The target is the bacterial ribosomal processing cysteine protease Prp.

Target sequence: MTTVVFRMEGDRITGFEARGHSGYAEAGADIVCAAVTSAIRLVEATVNDVLGLAASVKVREQDVSISLHLPGGLSPTAESTCQSLLAGLMVYFSALHDEYPDNIEVLEDD

Starting nanobody, numbered sequentially along the chain: QLQLVESGGGLVQPGGSLRLSCEASGFLFSVKRMAWYRQAPGKQRELVAFIRPAGTTTYADSVKGRFTISRDNAKNTVYLQMNSLRPEDTAIYYCAKLSRRESGNPENYWGKGTPVTVSS

The two are predicted to dock like this:
Amino acid sequence: MTTVVFRMEGDRITGFEARGHSGYAEAGADIVCAAVTSAIRLVEATVNDVLGLAASVKVREQDVSISLHLPGGLSPTAESTCQSLLAGLMVYFSALHDEYPDNIEVLEDD
Amino acid sequence: QLQLVESGGGLVQPGGSLRLSCEASGFLFSVKRMAWYRQAPGKQRELVAFIRPAGTTTYADSVKGRFTISRDNAKNTVYLQMNSLRPEDTAIYYCAKLSRRESGNPENYWGKGTPVTVSS
């Protein structure tokens, strides 16, 4: 089971943590794991490489986890773009859960 | 600031139809699971239906085939179309925002409810 927790401050998404193996298939054949990793890397590339925002990204091998945390003090345009991107990621992972309910779970935390 | 405002309840004869609406504000509606619950006098509040952000729905067995939940993310609104109503459907209907939390109990936020009465 891959667990994705979205961090919330009111209605603002501040980041996420994805952790654990999906359990769908072995490494290299796990389409759920690949979908999760690919979507996260797209978000990371958009936030940090395209927008240049220096979001904190951490990978923890012991927990098999990756997390992203947005910086404070974003311009209104950067904030709006990041919120749309993170909301889209949350909706996408919700759809993935609907298709693979035993392999991914989407949670919130504040 | 967070608000769920239900409307569309009323008195209807058995076999009739009603459409409930719930307008939401004060949160990011598009990413939330939304639900309708109901509570009849002397009974516990029970799930009627819920709809996930991507549009997938789940229904209580007692309403399958008669009720349809839907959402309009552009209007921050969730609907419950209730057809073939029965006296057993008489209850106060509540809109709910559902959050699955990592720690502690699931967080639910409830509207004030809209009464539905099904009787001759």

All structures and binding outcomes here are computed predictions, not measurements.

## Candidate 1

What does R100N, in the nanobody's CDR3 loop, do to the starting design?

Result: The candidate is expected to be a far weaker binder, so the starting design remains the baseline. R100 forms a salt bridge with target E105, rests against target L107 and hydrogen-bonds to target E108, backbone to backbone. With asparagine, no reliable binding arrangement emerges. A short polar side chain may be ill suited to pairing with this target strand.

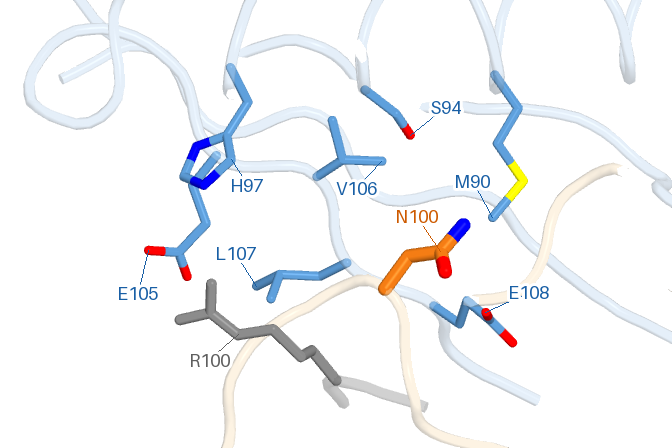
R100N is overlaid on the earlier pose near target E105, L107 and E108, with the old side chain gray, the new one orange and target residues blue. The close-ups each come from a single predicted structure, whose polar contacts are dashed; only those that persist from model to model count as bonds in the text.

## Candidate 2

How do two aromatic mutations, V31F in CDR1 and S99Y in CDR3, fare together?

Result: A much weaker binder is expected, and both are dropped. V31 sits against A87 and M90 on a target helix, while S99 only grazes target E108. The mutant cannot be placed on the target with confidence. Either ring could be too bulky for its site, but their effects cannot be separated.

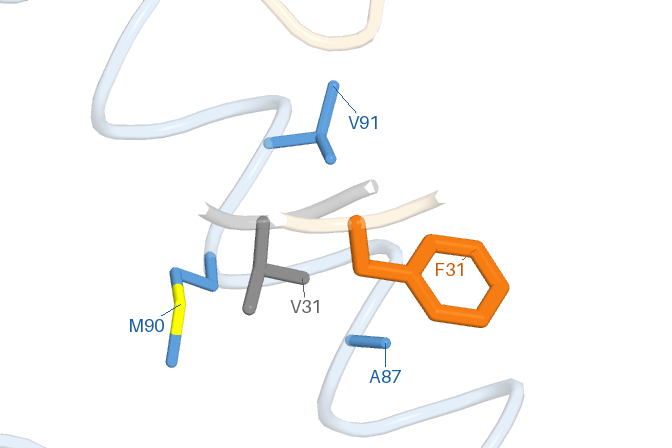
V31F is shown beside target A87, M90 and V91.

## Candidate 3

What happens when CDR3 takes both R100L and E102R?

Result: This pair is expected to make a stronger binder and becomes the baseline. L100 keeps the backbone hydrogen bond to target E108 but gives up arginine's contacts with target E105 and L107. R102 retains its predecessor's contact with target V5 and backbone bond to E108, and now leans on L107.

The charge reversal at 102 costs salt bridges to target R7 and R19 and puts a like charge near R19, but removes one beside target D109. That relief and the new packing may outweigh the losses, though neither mutation can be credited alone.

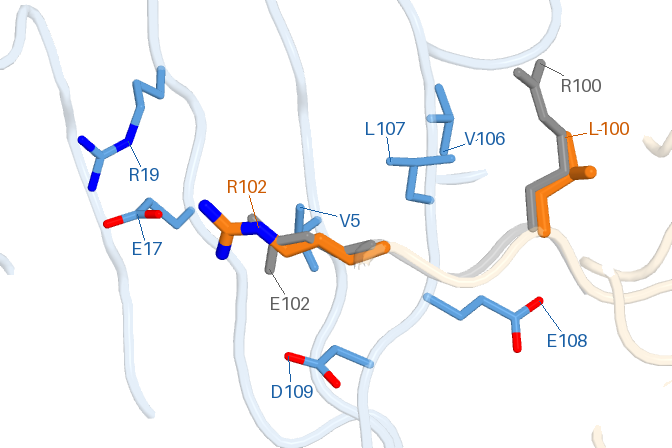
R100L and E102R appear with target V5, R19, L107, E108 and D109.

## Candidate 4

What is the effect of R52S in CDR2?

Result: The expectation is a stronger binder, and R52S is carried forward. The salt bridge to D98 on the target helix becomes a hydrogen bond, and binder K32 stops packing against target E108. These contacts do not readily explain the gain. Possibly, in this setting, serine satisfies D98 without the cost of holding a long, flexible side chain still.

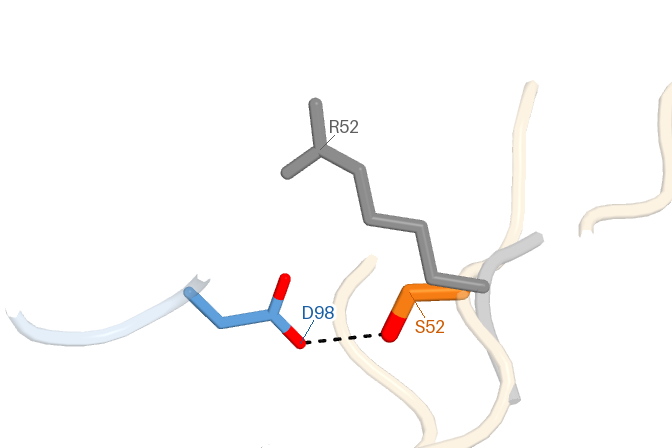
R52S is shown next to target D98.

## Candidate 5

How does the baseline respond to R33N in CDR1, T56G in CDR2 and S99V in CDR3?

Result: It is expected to become a stronger binder, and all three mutations join the baseline. R33 only brushes target V106, and N33 has no lasting contact. T56 touches and hydrogen-bonds to target D98, whereas G56 bonds to it through the backbone. V99 settles against target E108, which serine hardly reaches.

Elsewhere, binder A54 gains contact with target S94, and binder R101 hydrogen-bonds to the E108 backbone. Binder L28 loses its packing against target I13, and binder R102 its backbone bond to E108. Valine's preference for extended backbones may help beside the target strand, but no mutation is isolated here.

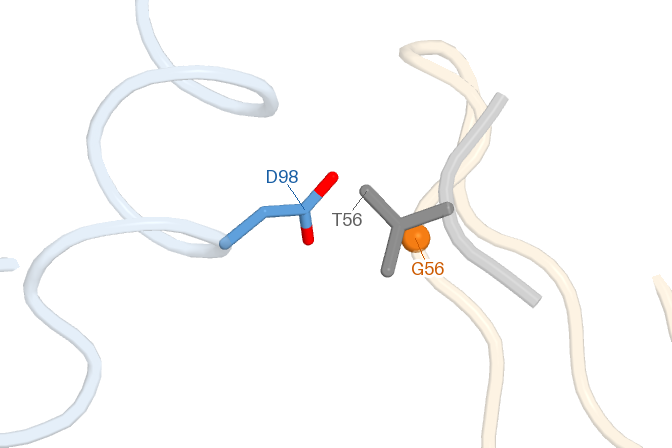
T56G is shown with target D98.

## Candidate 6

Does P106S in CDR3 alter the prediction?

Result: The candidate is expected to bind about as well as the baseline, which is kept. Neither proline nor serine makes steady contact with the target. A salt bridge appears between binder R102 and target D109, without evident benefit.

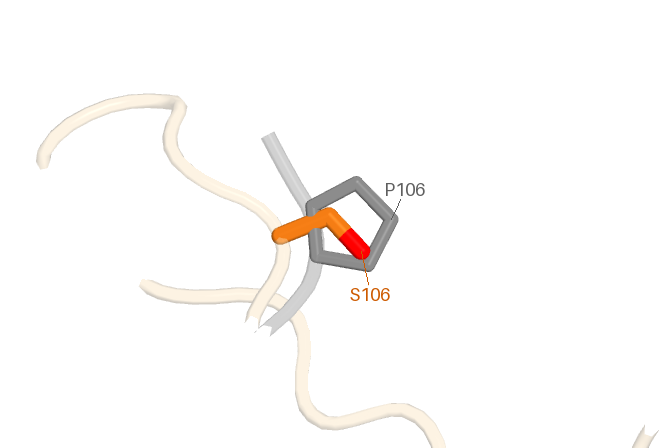
P106S is shown with no target residue close enough to draw.

## Candidate 7

What follows from pairing G26R with V31G in CDR1?

Result: A weaker binder is expected, so the baseline stands. Position 26 only skims target D11 with either residue. G31 loses valine's fit against target A87 and M90, leaving just a faint contact with M90. Binder L28 gains packing against target I13 and A87, and binder P53 against target V91. The lost hydrophobic side chain at 31 is the likelier cause, although G26R may contribute.

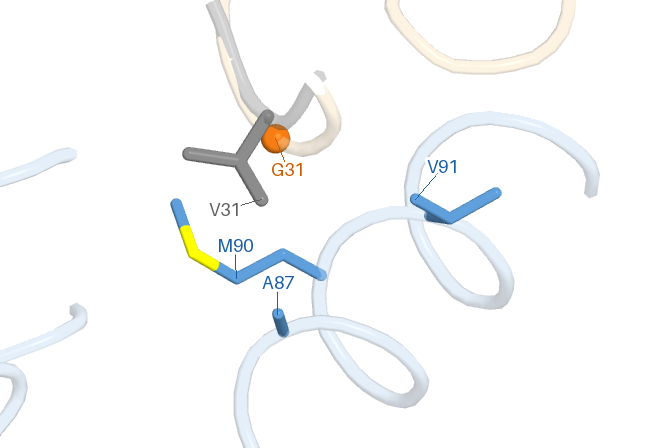
V31G appears alongside target A87, M90 and V91.

## Candidate 8

What if L28D in CDR1 is combined with L100D in CDR3?

Result: The combination is expected to be a far weaker binder and is set aside. L28 lightly touches target D11, I13 and A87, and L100 pairs its backbone with target E108. With the aspartates, no dependable pose is found. Both bring negative charge toward acidic target residues, and D100 resembles the short, polar N100 of candidate 1, so repulsion and poor strand pairing are both plausible.

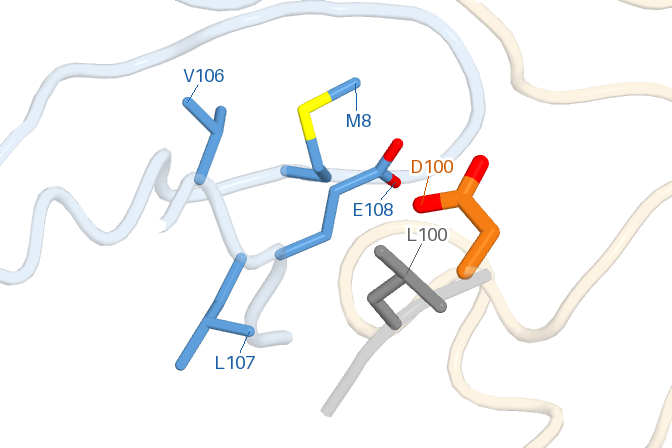
L100D is overlaid on the earlier pose near target M8, V106, L107 and E108.

## Candidate 9

How do L28T in CDR1 and E107D in CDR3 compare with the baseline?

Result: Expected binding is essentially unchanged, and neither is adopted. T28 replaces leucine's glancing contacts with side-chain and backbone hydrogen bonds to D11 in a target loop. Binder position 107 has no steady contact before or after. The new bonds may do little more than replace bonds to water.

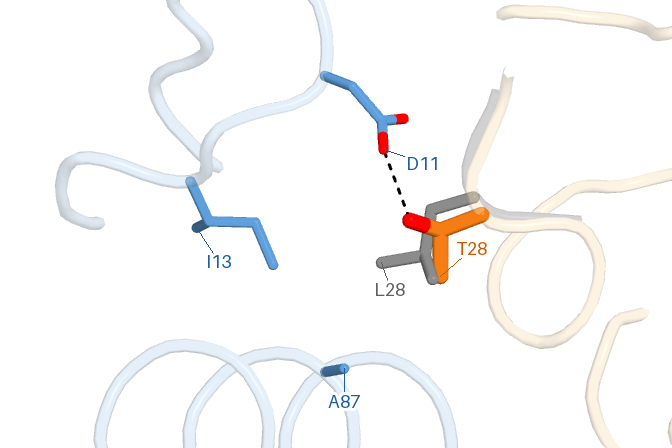
L28T is shown near target D11, I13 and A87.

## Candidate 10

What comes of a mutation in each CDR: S30P, A54V and R102K?

Result: The candidate is expected to be a much weaker binder and is discarded. Position 30 stays in marginal contact with target V91. V54 keeps alanine's contact with target A95 but loses target S94. K102 trades target L107 for target V5 and a backbone bond to target E108. Binder R101 loses its bond to the E108 backbone, while binder V31 gains contact with V91.

Proline may constrain CDR1, valine may crowd the helix, or lysine may shift CDR3. The contacts do not single out a cause.

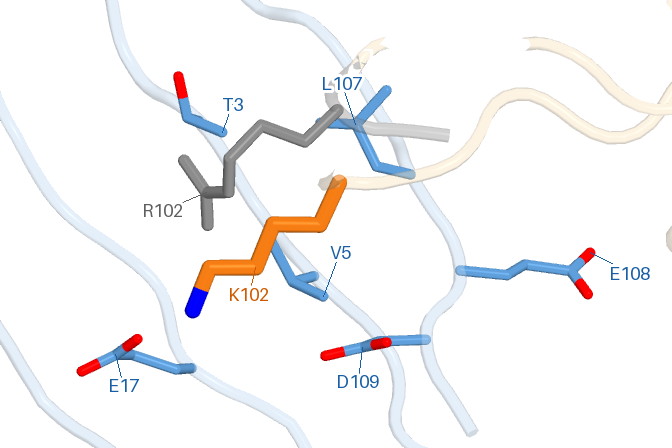
R102K appears with target V5, L107, E108 and D109.

## Candidate 11

What happens when the CDR2 reversal S52R comes with L28T in CDR1 and N105R in CDR3?

Result: A binder of similar strength is expected, and the baseline is retained. R52 exchanges serine's hydrogen bond to target D98 for a salt bridge and lies against target H97. T28 again bonds to target D11, position 105 makes no steady contact, and binder A54 gains a backbone hydrogen bond to target S94. Serine's advantage in candidate 4 may depend on its surroundings, or be offset here by the other mutations.

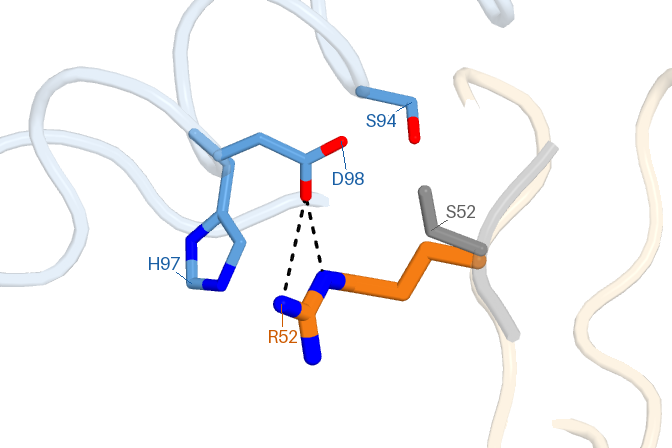
S52R is shown beside target S94, H97 and D98.

## Candidate 12

How does CDR1 take to L28T together with V31I?

Result: The candidate is expected to be neither a stronger nor a weaker binder, and it is not carried forward. I31 covers target A87 and M90 as valine does, and T28 repeats its hydrogen bonds to target D11. Isoleucine shares valine's hydrophobic, beta-branched shape, which probably preserves the fit.

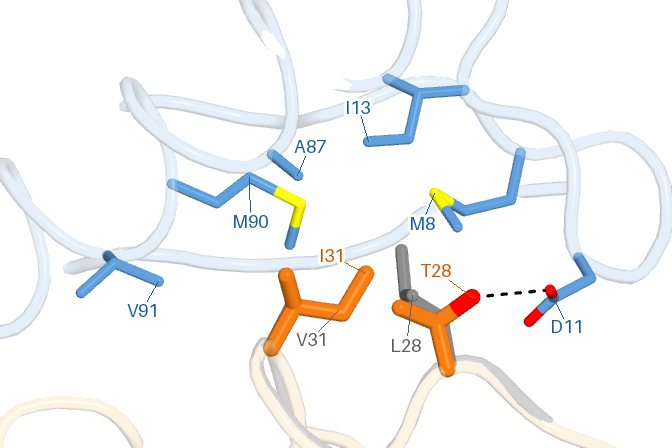
V31I and L28T appear with target D11, I13, A87 and M90.

## Candidate 13

What does V31I do alone?

Result: Predicted binding stays level, so valine remains. Both side chains meet target A87 and M90. This patch of the helix appears to accept an extra carbon without rewarding it.

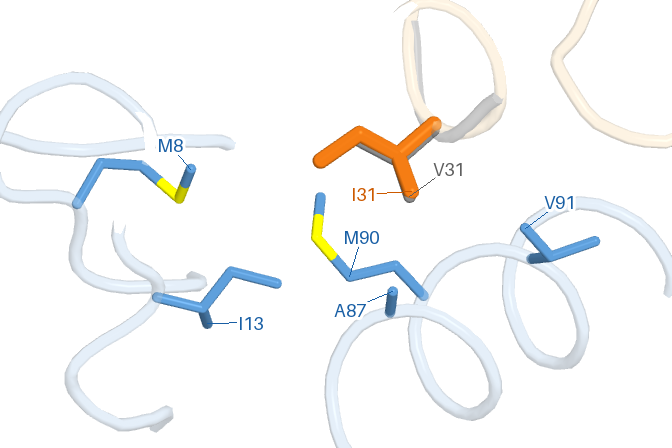
V31I is shown near target A87, M90 and V91.

## Candidate 14

How does S30V in CDR1 fare?

Result: An about equally strong binder is expected, leaving the baseline as it is. Like serine, valine only grazes target V91. Added hydrophobicity presumably earns little where so little of it meets the target.

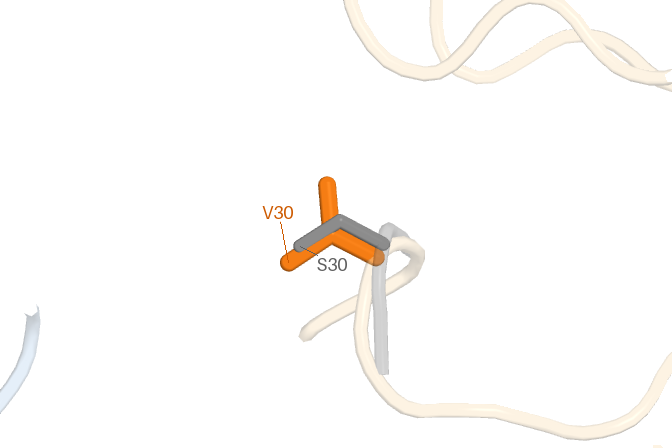
S30V is shown with no target residue within drawing distance.

## Candidate 15

What is the consequence of P53Q in CDR2?

Result: This single mutation is expected to give a far weaker binder, and proline stays. Both residues rest against target S94, so the contacts do not account for the drop. Proline's ring may hold CDR2 in shape, or its compact nonpolar surface may suit the helix better than a long polar side chain does.

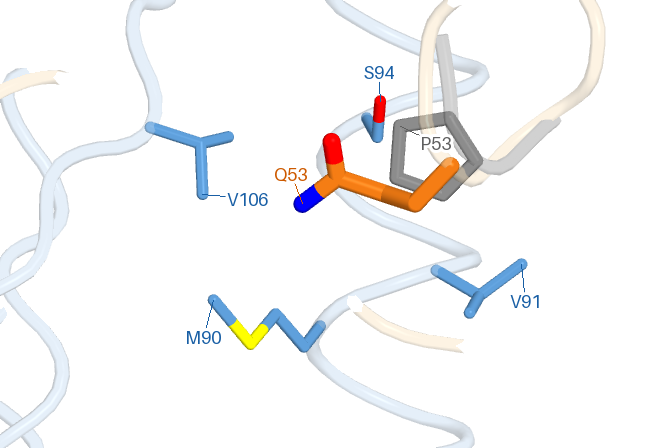
P53Q appears beside target M90, V91, S94 and V106.

## Candidate 16

What does L28T do on its own?

Result: It is expected to bind much like the baseline and is not kept. Threonine again turns leucine's light contacts into hydrogen bonds with target D11. With the mutation isolated, it is clear that added hydrogen bonds need not improve predicted binding.

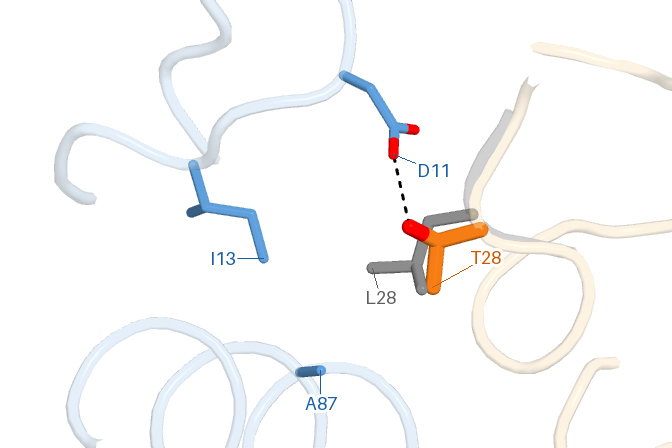
L28T is drawn with target D11, I13 and A87.

## Candidate 17

How do V31L in CDR1 and P53A in CDR2 work together?

Result: The pair is expected to make a weaker binder, and the baseline holds. L31 keeps valine's contact with target A87 but loses target M90, and A53 scarcely reaches target S94, where proline sits snugly. Binder L28 gains packing against target D11, and binder A54 a backbone hydrogen bond to S94. Leucine's different branching, the missing proline ring, or both may loosen the fit to the helix.

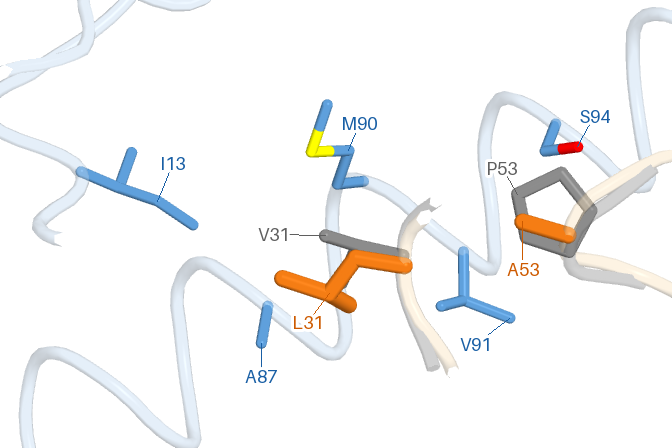
V31L and P53A are shown with target A87, M90, V91 and S94.

## Candidate 18

What does an aromatic residue in CDR1, L28F, bring?

Result: No real change in binding is expected, and leucine is retained. F28 lies against target A87, which leucine only brushes. Since leucine, threonine and phenylalanine fare alike, this position probably sits at a tolerant edge of the interface.

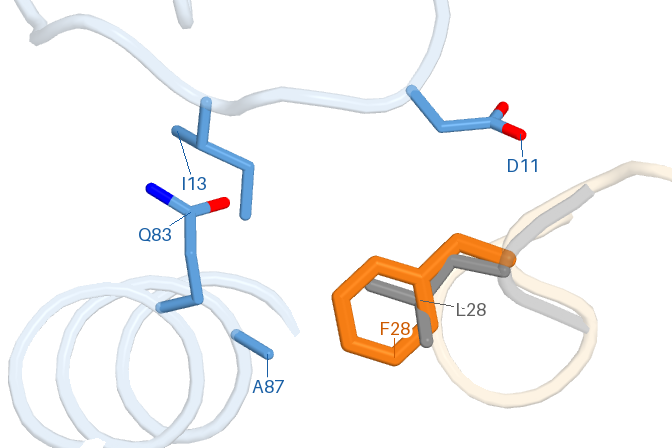
L28F appears near target D11, I13, Q83 and A87.

## What the predictions favor

The best design is candidate 5, which carries R33N, R52S, T56G, S99V, R100L and E102R. It is expected to be a far stronger binder than the starting nanobody, and its interface is predicted with confidence.

Final sequence: QLQLVESGGGLVQPGGSLRLSCEASGFLFSVKNMAWYRQAPGKQRELVAFISPAGGTTYADSVKGRFTISRDNAKNTVYLQMNSLRPEDTAIYYCAKLVLRRSGNPENYWGKGTPVTVSS

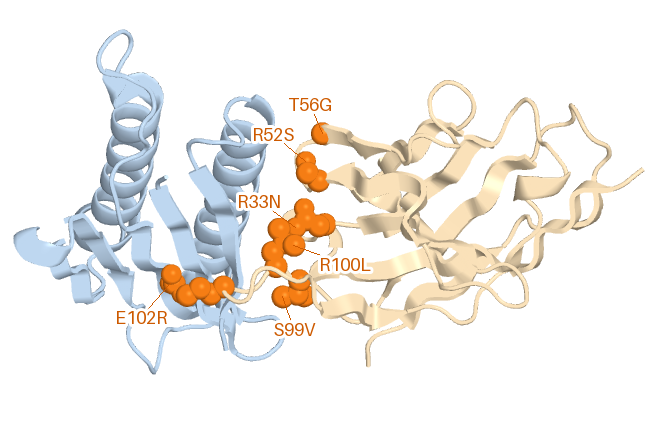
The final complex is shown with the target pale blue, the binder pale orange and the side chains that differ from the start as orange spheres.

Along the target's helix, the predictions favor compact side chains. Binder position 31 suits valine or isoleucine against target A87 and M90. Proline at 53 meets target S94, and alanine at 54 meets both S94 and target A95. Serine at 52 and the backbone of glycine at 56 hydrogen-bond to target D98, with no salt bridge required.

Along the target's strand, they favor backbone pairing flanked by nonpolar and positive side chains. Binder L100 pairs with target E108, which binder V99 touches and binder K32 holds in a salt bridge. Binder R101 engages the E108 backbone and target D110, while binder R102 lies against target L107.

The clearest things to avoid are asparagine at binder position 100 and glutamine at 53. Aspartate at 100, alanine at 53, and glycine, leucine or phenylalanine at 31 are also suspect, although each appears only alongside another mutation. The combination of S30P, A54V and R102K is strongly disfavored too. Threonine or phenylalanine at 28, valine at 30 and the mutations tried at binder positions 105 to 107 offer no predicted gain.